# Designing a nanobody against VirB7

The target is the putative type IV secretion system lipoprotein VirB7 from Dysgonomonas hofstadii.

Target sequence: MKKYILIFSILAILTACDKDPVEFVYSLHCIVVDQDGNDLLNPDTQGAIEISKIEIYYLKNGEFSKYYDRNLDSPKGYRVSKHELDDDHEYKCTFFLSPYEEYKGKKTLTIVKWNENESDTIVSEIHKDGGLAITTNFELNGSSDIEWIASRTFKLVKKR

Starting nanobody, numbered sequentially rather than by an antibody scheme: QVQLVESGGGSVQAGGSLRLSCAASGNTFSLNVMGWFRQGPGKEREGVASIFRNADITYYTDSVKGRFTISQDNAKNTIYLQMNSLKPEDTAMYFCAGGTGFEGSLLSPKLYDYWGRGTQVTVSS

Here is the predicted structure of the unmutated complex.
């Protein structure tokens, strides 16, 4: 009986030391296709998105600011990569959602700008538990009706 | 190349309601933000409410929160301002504005490239 009390106290002490999260899951992935299913992230596709012109914006301090940090591997906050194990979804855009909970109570807001005329807006919440911070409860362009194709991976259709 | 036309202004007693409309025409597909600004007698133009058009993201100045509602009908390229519980302090010329950029405060005039001529709102005590 006293051994269980000691074990419980040690576990409580360990959990009480979690002031800030140490693991962050803020990324989402998407495929981007036209109305005919052509991969718009593939540079060989006619009408493809110009990958180098993609921009990420976060809402912080009541303002939208373009994300840029030259000290990171992906300084613009996104990466387009080819996934050779899945020929149906060869190219995916990975981007990091805003950590700033400044929209409608405690929500975050991220804008992905594909070009001068096309953008998508993601609203999320951050769930914190046991040293983990993870984005959840997504809305895409004001709707929770998102076409998920895998965990944290969704489909966007752009008219071409 | 964008034209903005406000309507719906007028005179009401305190506690009353008005609904403003702003129709956008021309090359409107590049408008990312729209908003309402106002300028009272002897005062500087101030942001009232704004909306990011692709997601219904809205912002309000503190003095109108809970009383005013901005909304949009993208099929008509129109934004609205429903103004309830009007106060004499709301008396101003109300301007519609549109902007093509994303970066900056949605309540700052600097974000907005296009402006309507304004519509007068007068609230009597």
């Amino acid at each position: 009986m006293k051994k269980y009390i000691l074990i419980f106290s040690i576990l409580a002490i360990l959990t009480a030391c979690d002031k800030d999260p140490v693991e962050f899951v803020y990324s989402l992935h998407c495929i981007v296709v036209d109305q005919d299913g052509n991969d718009l992230l593939n540079p060989d596709t006619q009408g493809a998105i110009e990958i180098s012109k993609i921009e990420i914006y976060y809402l912080k301090n009541g303002e939208f600011s373009k994300y840029y940090d030259r000290n990171l591997d992906s300084p613009k906050g996104y990466r387009v990569s080819k996934h050779e194990l899945d020929d149906d979804h060869e190219y995916k855009c990975t981007f990091f959602l805003s950590p700033y909970e400044e929209y409608k109570g405690k929500k975050t807001l991220t804008i992905v700008k594909w070009n001068e005329n096309e953008s998508d807006t993601i609203v999320s919440e951050i769930h914190k538990d046991g040293g983990l911070a993870i984005t959840t409860n997504f809305e895409l362009n004001g709707s929770s009706d998102i076409e998920w194709i895998a965990s944290r991976t969704f489909k966007l259709v752009k008219k071409r | 190349q964008v034209q903005l036309v406000e309507s719906g202004g007028g005179s009401v007693q305190a506690g009353g309601s008005l609904r403003l409309s702003c129709a956008a025409s021309g090359n409107t597909f590049s408008l990312n933000v729209m908003g309402w600004f106002r300028q009272g007698p002897g005062k500087e133009r101030e942001g009232v409410a704004s909306i990011f058009r692709n997601a219904d993201i809205t912002y309000y100045t503190d003095s109108v929160k809970g009383r005013f509602t901005i909304s949009q009908d993208n099929a008509k390229n129109t934004i609205y301002l429903q103004m309830n519980s009007l106060k004499p302090e709301d008396t101003a010329m109300y301007f519609c504005a549109g902007g093509t950029g994303f970066e900056g405060s949605l309540l700052s005039p600097k974000l907005y490239d296009y402006w309507g001529r304004g519509t007068q709102v007068t609230v009597s005590s």

All structures and binding effects here are model predictions, not experimental findings.

## The CDR loops and the target's strands

Were the binder to carry F102L, G104R and L106V, how would it fare against the template, the best design so far?

Prediction: Likely far worse. In the template's CDR3, Phe102 rests on target Tyr57, Ile111 and Lys113. Gly104 makes a backbone-to-backbone hydrogen bond with target Phe64, which Leu106 also touches. The candidate has no reliable pose, and any of the three replacements could be responsible.

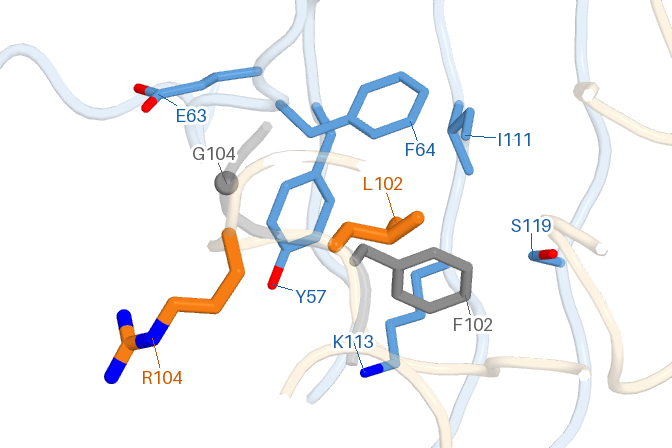
F102L and G104R near target Tyr57, Phe64 and Ile111, with old side chains gray, new ones orange and target residues blue. The close-ups each come from a single predicted structure, whose polar contacts are dashed; the text goes by what most predictions agree on, which may be fewer bonds.

Hypothetically, would F29S, A55V and T58K make binding worse or better?

Prediction: Worse. Binder Phe29 in CDR1 lies against target Asn117. In CDR2, Ala55 meets target Thr121 and Asn141, while Thr58 only grazes target Tyr103. Branched valine might crowd alanine's place, but the candidate's pose is too uncertain to tell.

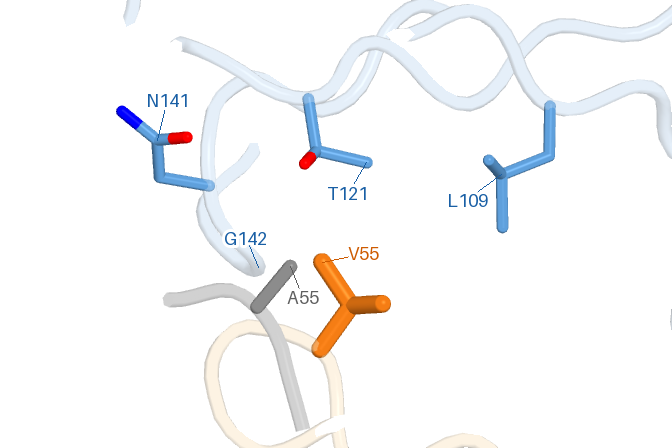
A55V near target Leu109, Thr121 and Asn141.

If we introduce T100K in CDR3, does binding go down?

Prediction: No, it holds steady. Neither threonine nor lysine keeps a contact with the target, which probably explains why the added length and charge matter little. The template stays.

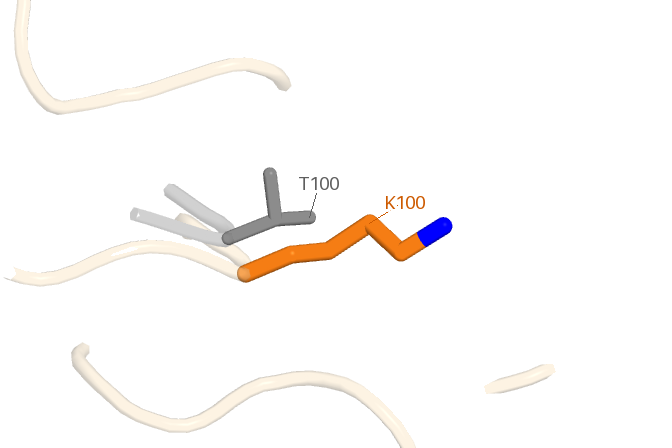
T100K, with no target residue close enough to draw.

How would a binder carrying F52E, G104I and S105V compare with the template?

Prediction: Likely far worse. Binder Phe52 in CDR2 covers target Ile111, a greasy partner poorly suited to charged glutamate. Gly104, bonded to target Phe64, and Ser105, touching target Glu63, both become branched. With no dependable pose, we cannot separate these effects.

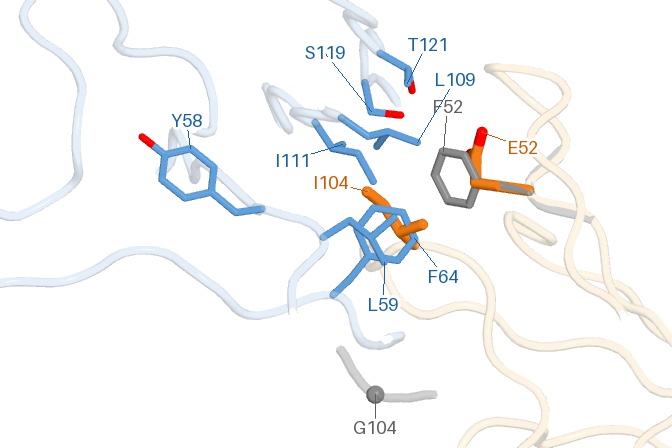
F52E and G104I laid onto the template's pose, near target Phe64, Leu109 and Ile111.

Would G104R alone make binding worse or better?

Prediction: Much worse. This replacement by itself leaves the binder without a convincing pose. Glycine has no side chain and adopts backbone shapes that other residues resist, so it probably lets CDR3 come close enough to bond with the backbone of target Phe64.

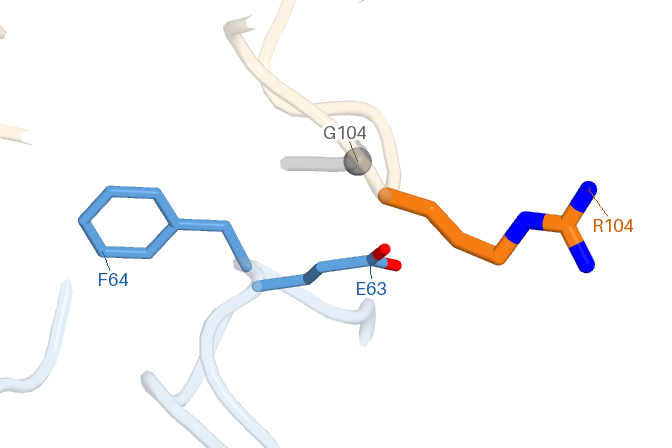
G104R beside target Glu63 and Phe64.

If we introduce F29M, G104F and S105N, does binding go down?

Prediction: Yes, it drops sharply. The template's contacts from these positions, to target Asn117, Phe64 and Glu63 respectively, give way to an uncertain pose. Losing Gly104 is the likeliest cause, since arginine, isoleucine and phenylalanine there all accompany large losses.

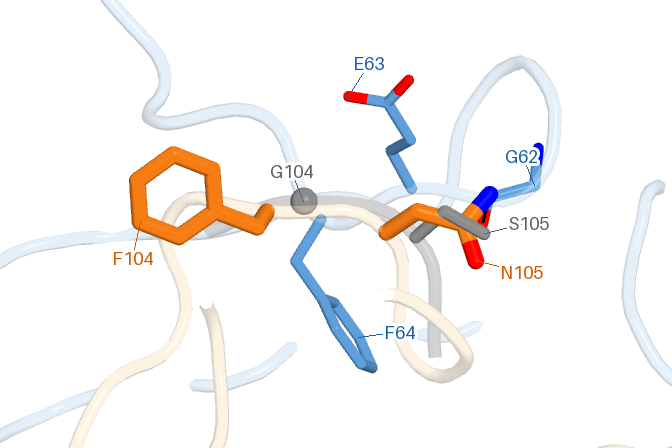
S105N and G104F near target Gly62, Glu63 and Phe64.

## The hydrophobic face and the neighbouring loop

Were the binder to carry F52H, I57M and F102I, how would it fare?

Prediction: Likely on par with the template. Binder His52 trades target Ile111 for Phe64, Leu109 and Thr121. Met57 keeps target Tyr103 and Leu109 but exchanges Thr121 for Lys107. Ile102 holds target Tyr57 and Ile111 without reaching Lys113.

Elsewhere, binder Asn54 loses its hydrogen bond to the backbone of target Ser119 but touches Asn141. This face seems able to repack, with gains offsetting losses, and the template stays.

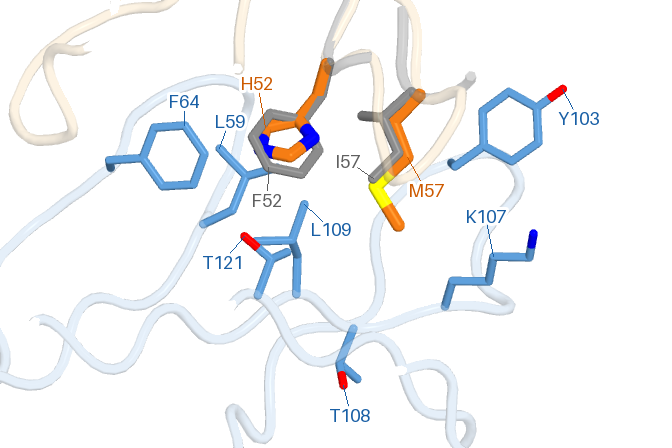
I57M and F52H, with the old binder laid onto the new pose, near target Phe64, Tyr103, Leu109 and Thr121.

Hypothetically, would F102Y make binding worse or better?

Prediction: Neither. The ring still sits on target Tyr57, Ile111 and Lys113, and the new hydroxyl allows a hydrogen bond to Ser119. That bond may only repay the cost of taking the hydroxyl out of water. The template keeps Phe102.

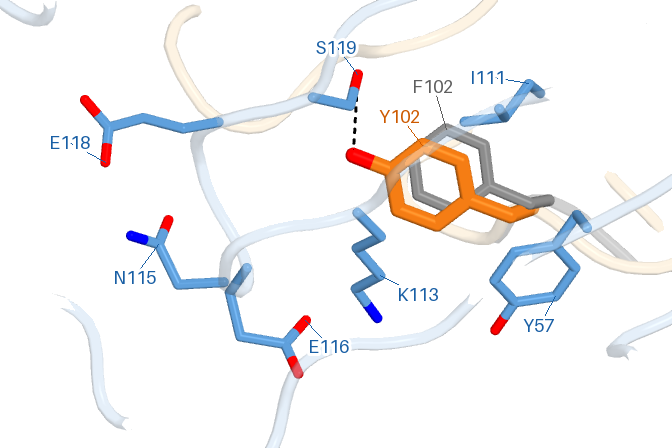
F102Y among target Tyr57, Ile111, Lys113 and Ser119.

If we introduce S105R, does binding go down?

Prediction: No, it goes up. Binder Ser105 simply touches target Glu63, whereas the longer arginine donates a hydrogen bond to the backbone of target Asn61. Binder Leu106 gains a backbone bond to target Gly62, which binder Tyr59 now touches too.

A firmer hold on this loop apparently outweighs two losses: binder Phe29 leaves target Asn117, and Asn54 loses its bond to the backbone of target Ser119. This candidate becomes the template.

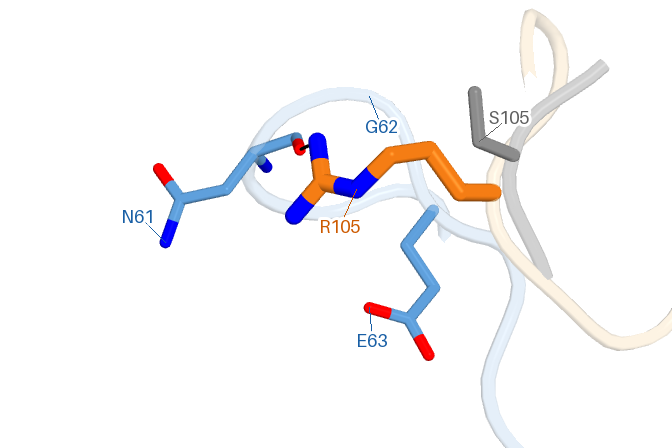
S105R beside target Asn61, Gly62 and Glu63.

## CDR1, CDR2 and CDR3 around the target's loops

How would a binder carrying F29S fare against this template?

Prediction: Likely about the same. Binder Phe29 no longer has a lasting target contact and serine makes none, so there seems little to lose. Binder Arg105 picks up a contact with target Glu63, but the template is unchanged.

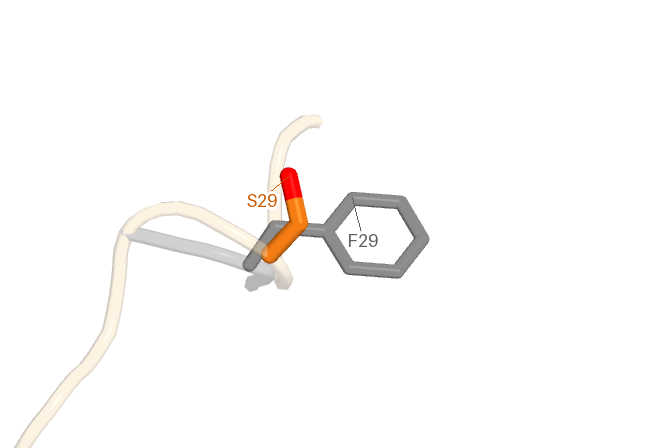
F29S, with no target residue within drawing range.

Would F29S together with F52L and Y59K make binding worse or better?

Prediction: Much better. Binder Ser29 now hydrogen-bonds to target Asn117. Leu52 nestles against target Ile111 and Thr121, whereas the template's Phe52 leans on Phe64. Lys59 gives up tyrosine's contact with target Gly62, and Leu106 loses its bond there.

Meanwhile, binder Asn54 gains hydrogen bonds to target Ser119, including its backbone, and Thr121. Perhaps the smaller leucine lets CDR2 settle closer. F29S does little alone, but we cannot divide the credit further. All three replacements enter the template.

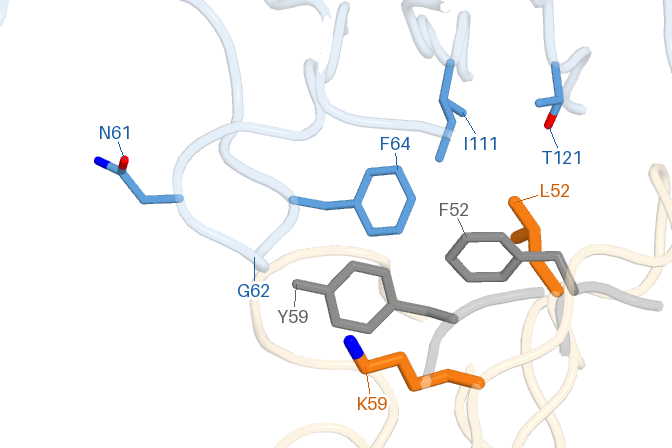
F52L and Y59K near target Gly62, Phe64, Ile111 and Thr121.

If we introduce N27D, S29N and F102N, does binding go down?

Prediction: Yes, steeply. In the template, Asn27 brushes target Asn117 and Ser29 bonds to it, while Phe102 covers target Tyr57, Ile111, Lys113 and Ser119. Small, polar asparagine plausibly cannot replace that ring, although the candidate's unreliable pose leaves the CDR1 replacements under suspicion too.

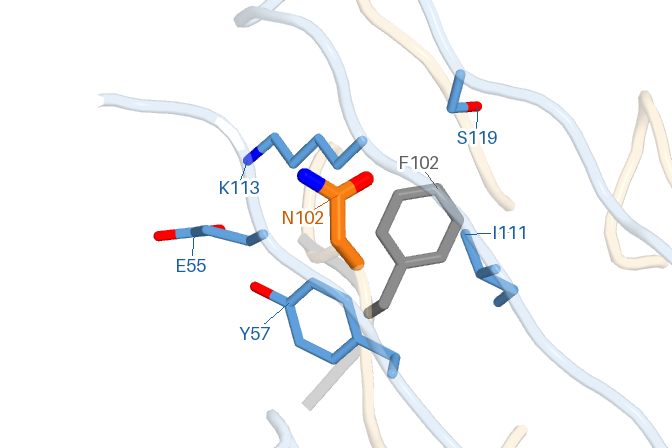
F102N laid onto the template's pose, near target Tyr57, Ile111 and Lys113.

Were the binder to carry T100S, F102W and E103M, how would it fare?

Prediction: Likely far worse than the template. Binder Thr100 only skims target Lys113, but Glu103 touches target Ser65 and hydrogen-bonds to the backbone of Lys66. Methionine is a poor hydrogen-bond partner, and tryptophan may overfill Phe102's site. No trustworthy pose emerges to test either idea.

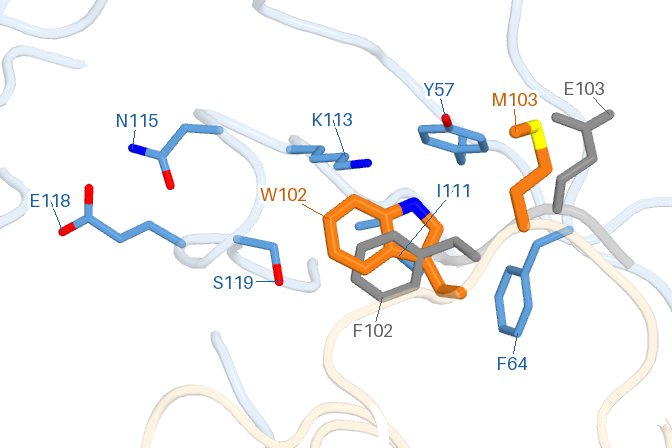
F102W and E103M near target Tyr57, Phe64, Ile111 and Lys113.

Hypothetically, would N32H, T100K and L111F make binding worse or better?

Prediction: Much better. In CDR1, Asn32 hardly reaches target Glu116 and Ser119. Histidine, a ring that can both pack and hydrogen-bond, bonds to the Glu116 backbone and Ser119 while lying along Asn117 and Glu118. Binder Asn27 also gains a bond to target Asn117.

In CDR3, Lys100 bonds to target Lys113 through its own backbone, so its charge may be incidental. Binder Phe111 reaches target Phe64, where leucine has no stable contact. The gain belongs to the set, and all three join the template.

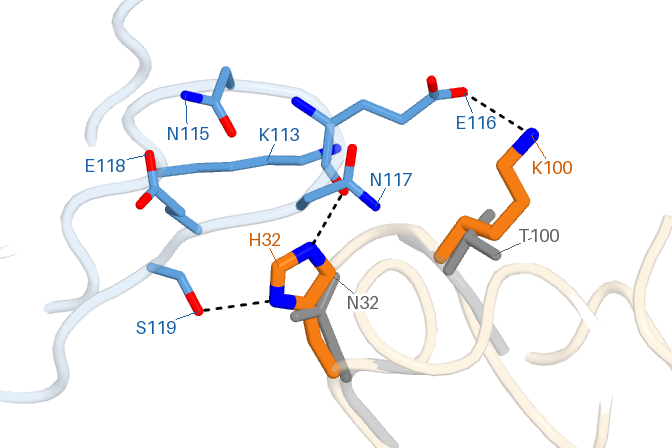
N32H and T100K near target Lys113, Glu116, Asn117, Glu118 and Ser119.

If we introduce H32R, L52W and E103T, does binding go down?

Prediction: Yes, it falls a long way. Arginine may not reproduce binder His32's fit along target Glu116 to Ser119. Tryptophan is much bulkier than Leu52, which rests on target Thr121, and threonine may be too short for Glu103's bond to target Lys66. The pose is unresolved, so these remain guesses, and the template stands.

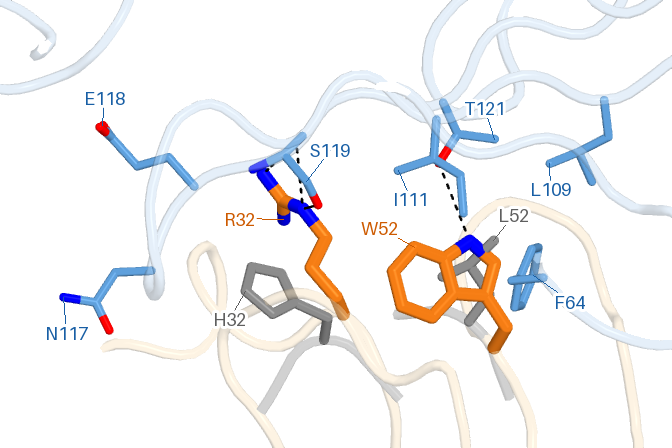
H32R and L52W near target Phe64, Ile111, Glu118, Ser119 and Thr121.

## The whole interface

The best design carries F29S, N32H, F52L, Y59K, T100K, S105R and L111F. It is predicted to bind far better than the start, with a confidently modelled interface.

Final sequence: QVQLVESGGGSVQAGGSLRLSCAASGNTSSLHVMGWFRQGPGKEREGVASILRNADITKYTDSVKGRFTISQDNAKNTIYLQMNSLKPEDTAMYFCAGGKGFEGRLLSPKFYDYWGRGTQVTVSS

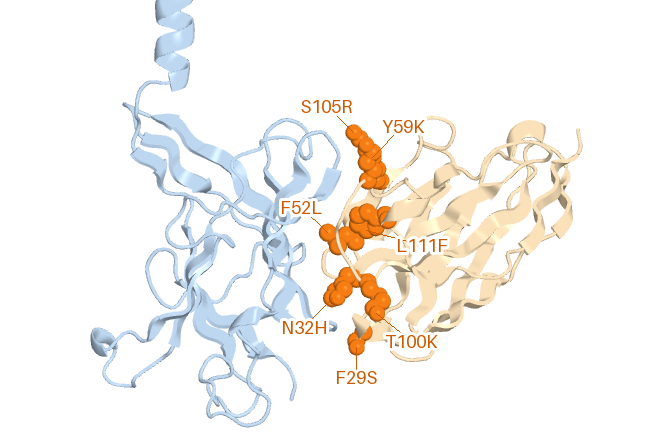
The final complex, with the target pale blue, the binder pale orange and side chains that differ from the start as orange spheres.

What does this target want? In CDR3, the predictions favor Gly104 for backbone pairing with target Phe64, with hydrophobic Leu106 and Phe111 against that same residue. They favor Arg105, which in the final model bonds to the backbones of target Asn61 and Gly62 and forms a salt bridge with Glu63. Phenylalanine or tyrosine suits binder position 102, over target Tyr57 and Ile111, and Glu103 supplies a bond to the backbone of target Lys66.

Along target Glu116 to Thr121, the predictions favor hydrogen-bonding side chains: binder Asn27, Ser29, His32 and Asn54. Beside these, modest hydrophobic residues (binder Leu52, Ala55 and Ile57) cover target Thr121, Leu109 and Tyr103.

The clearest thing to avoid is replacing Gly104. More tentatively, since they appear only in combinations, the predictions disfavor glutamate or tryptophan at binder position 52, asparagine or tryptophan at 102, and giving up Glu103.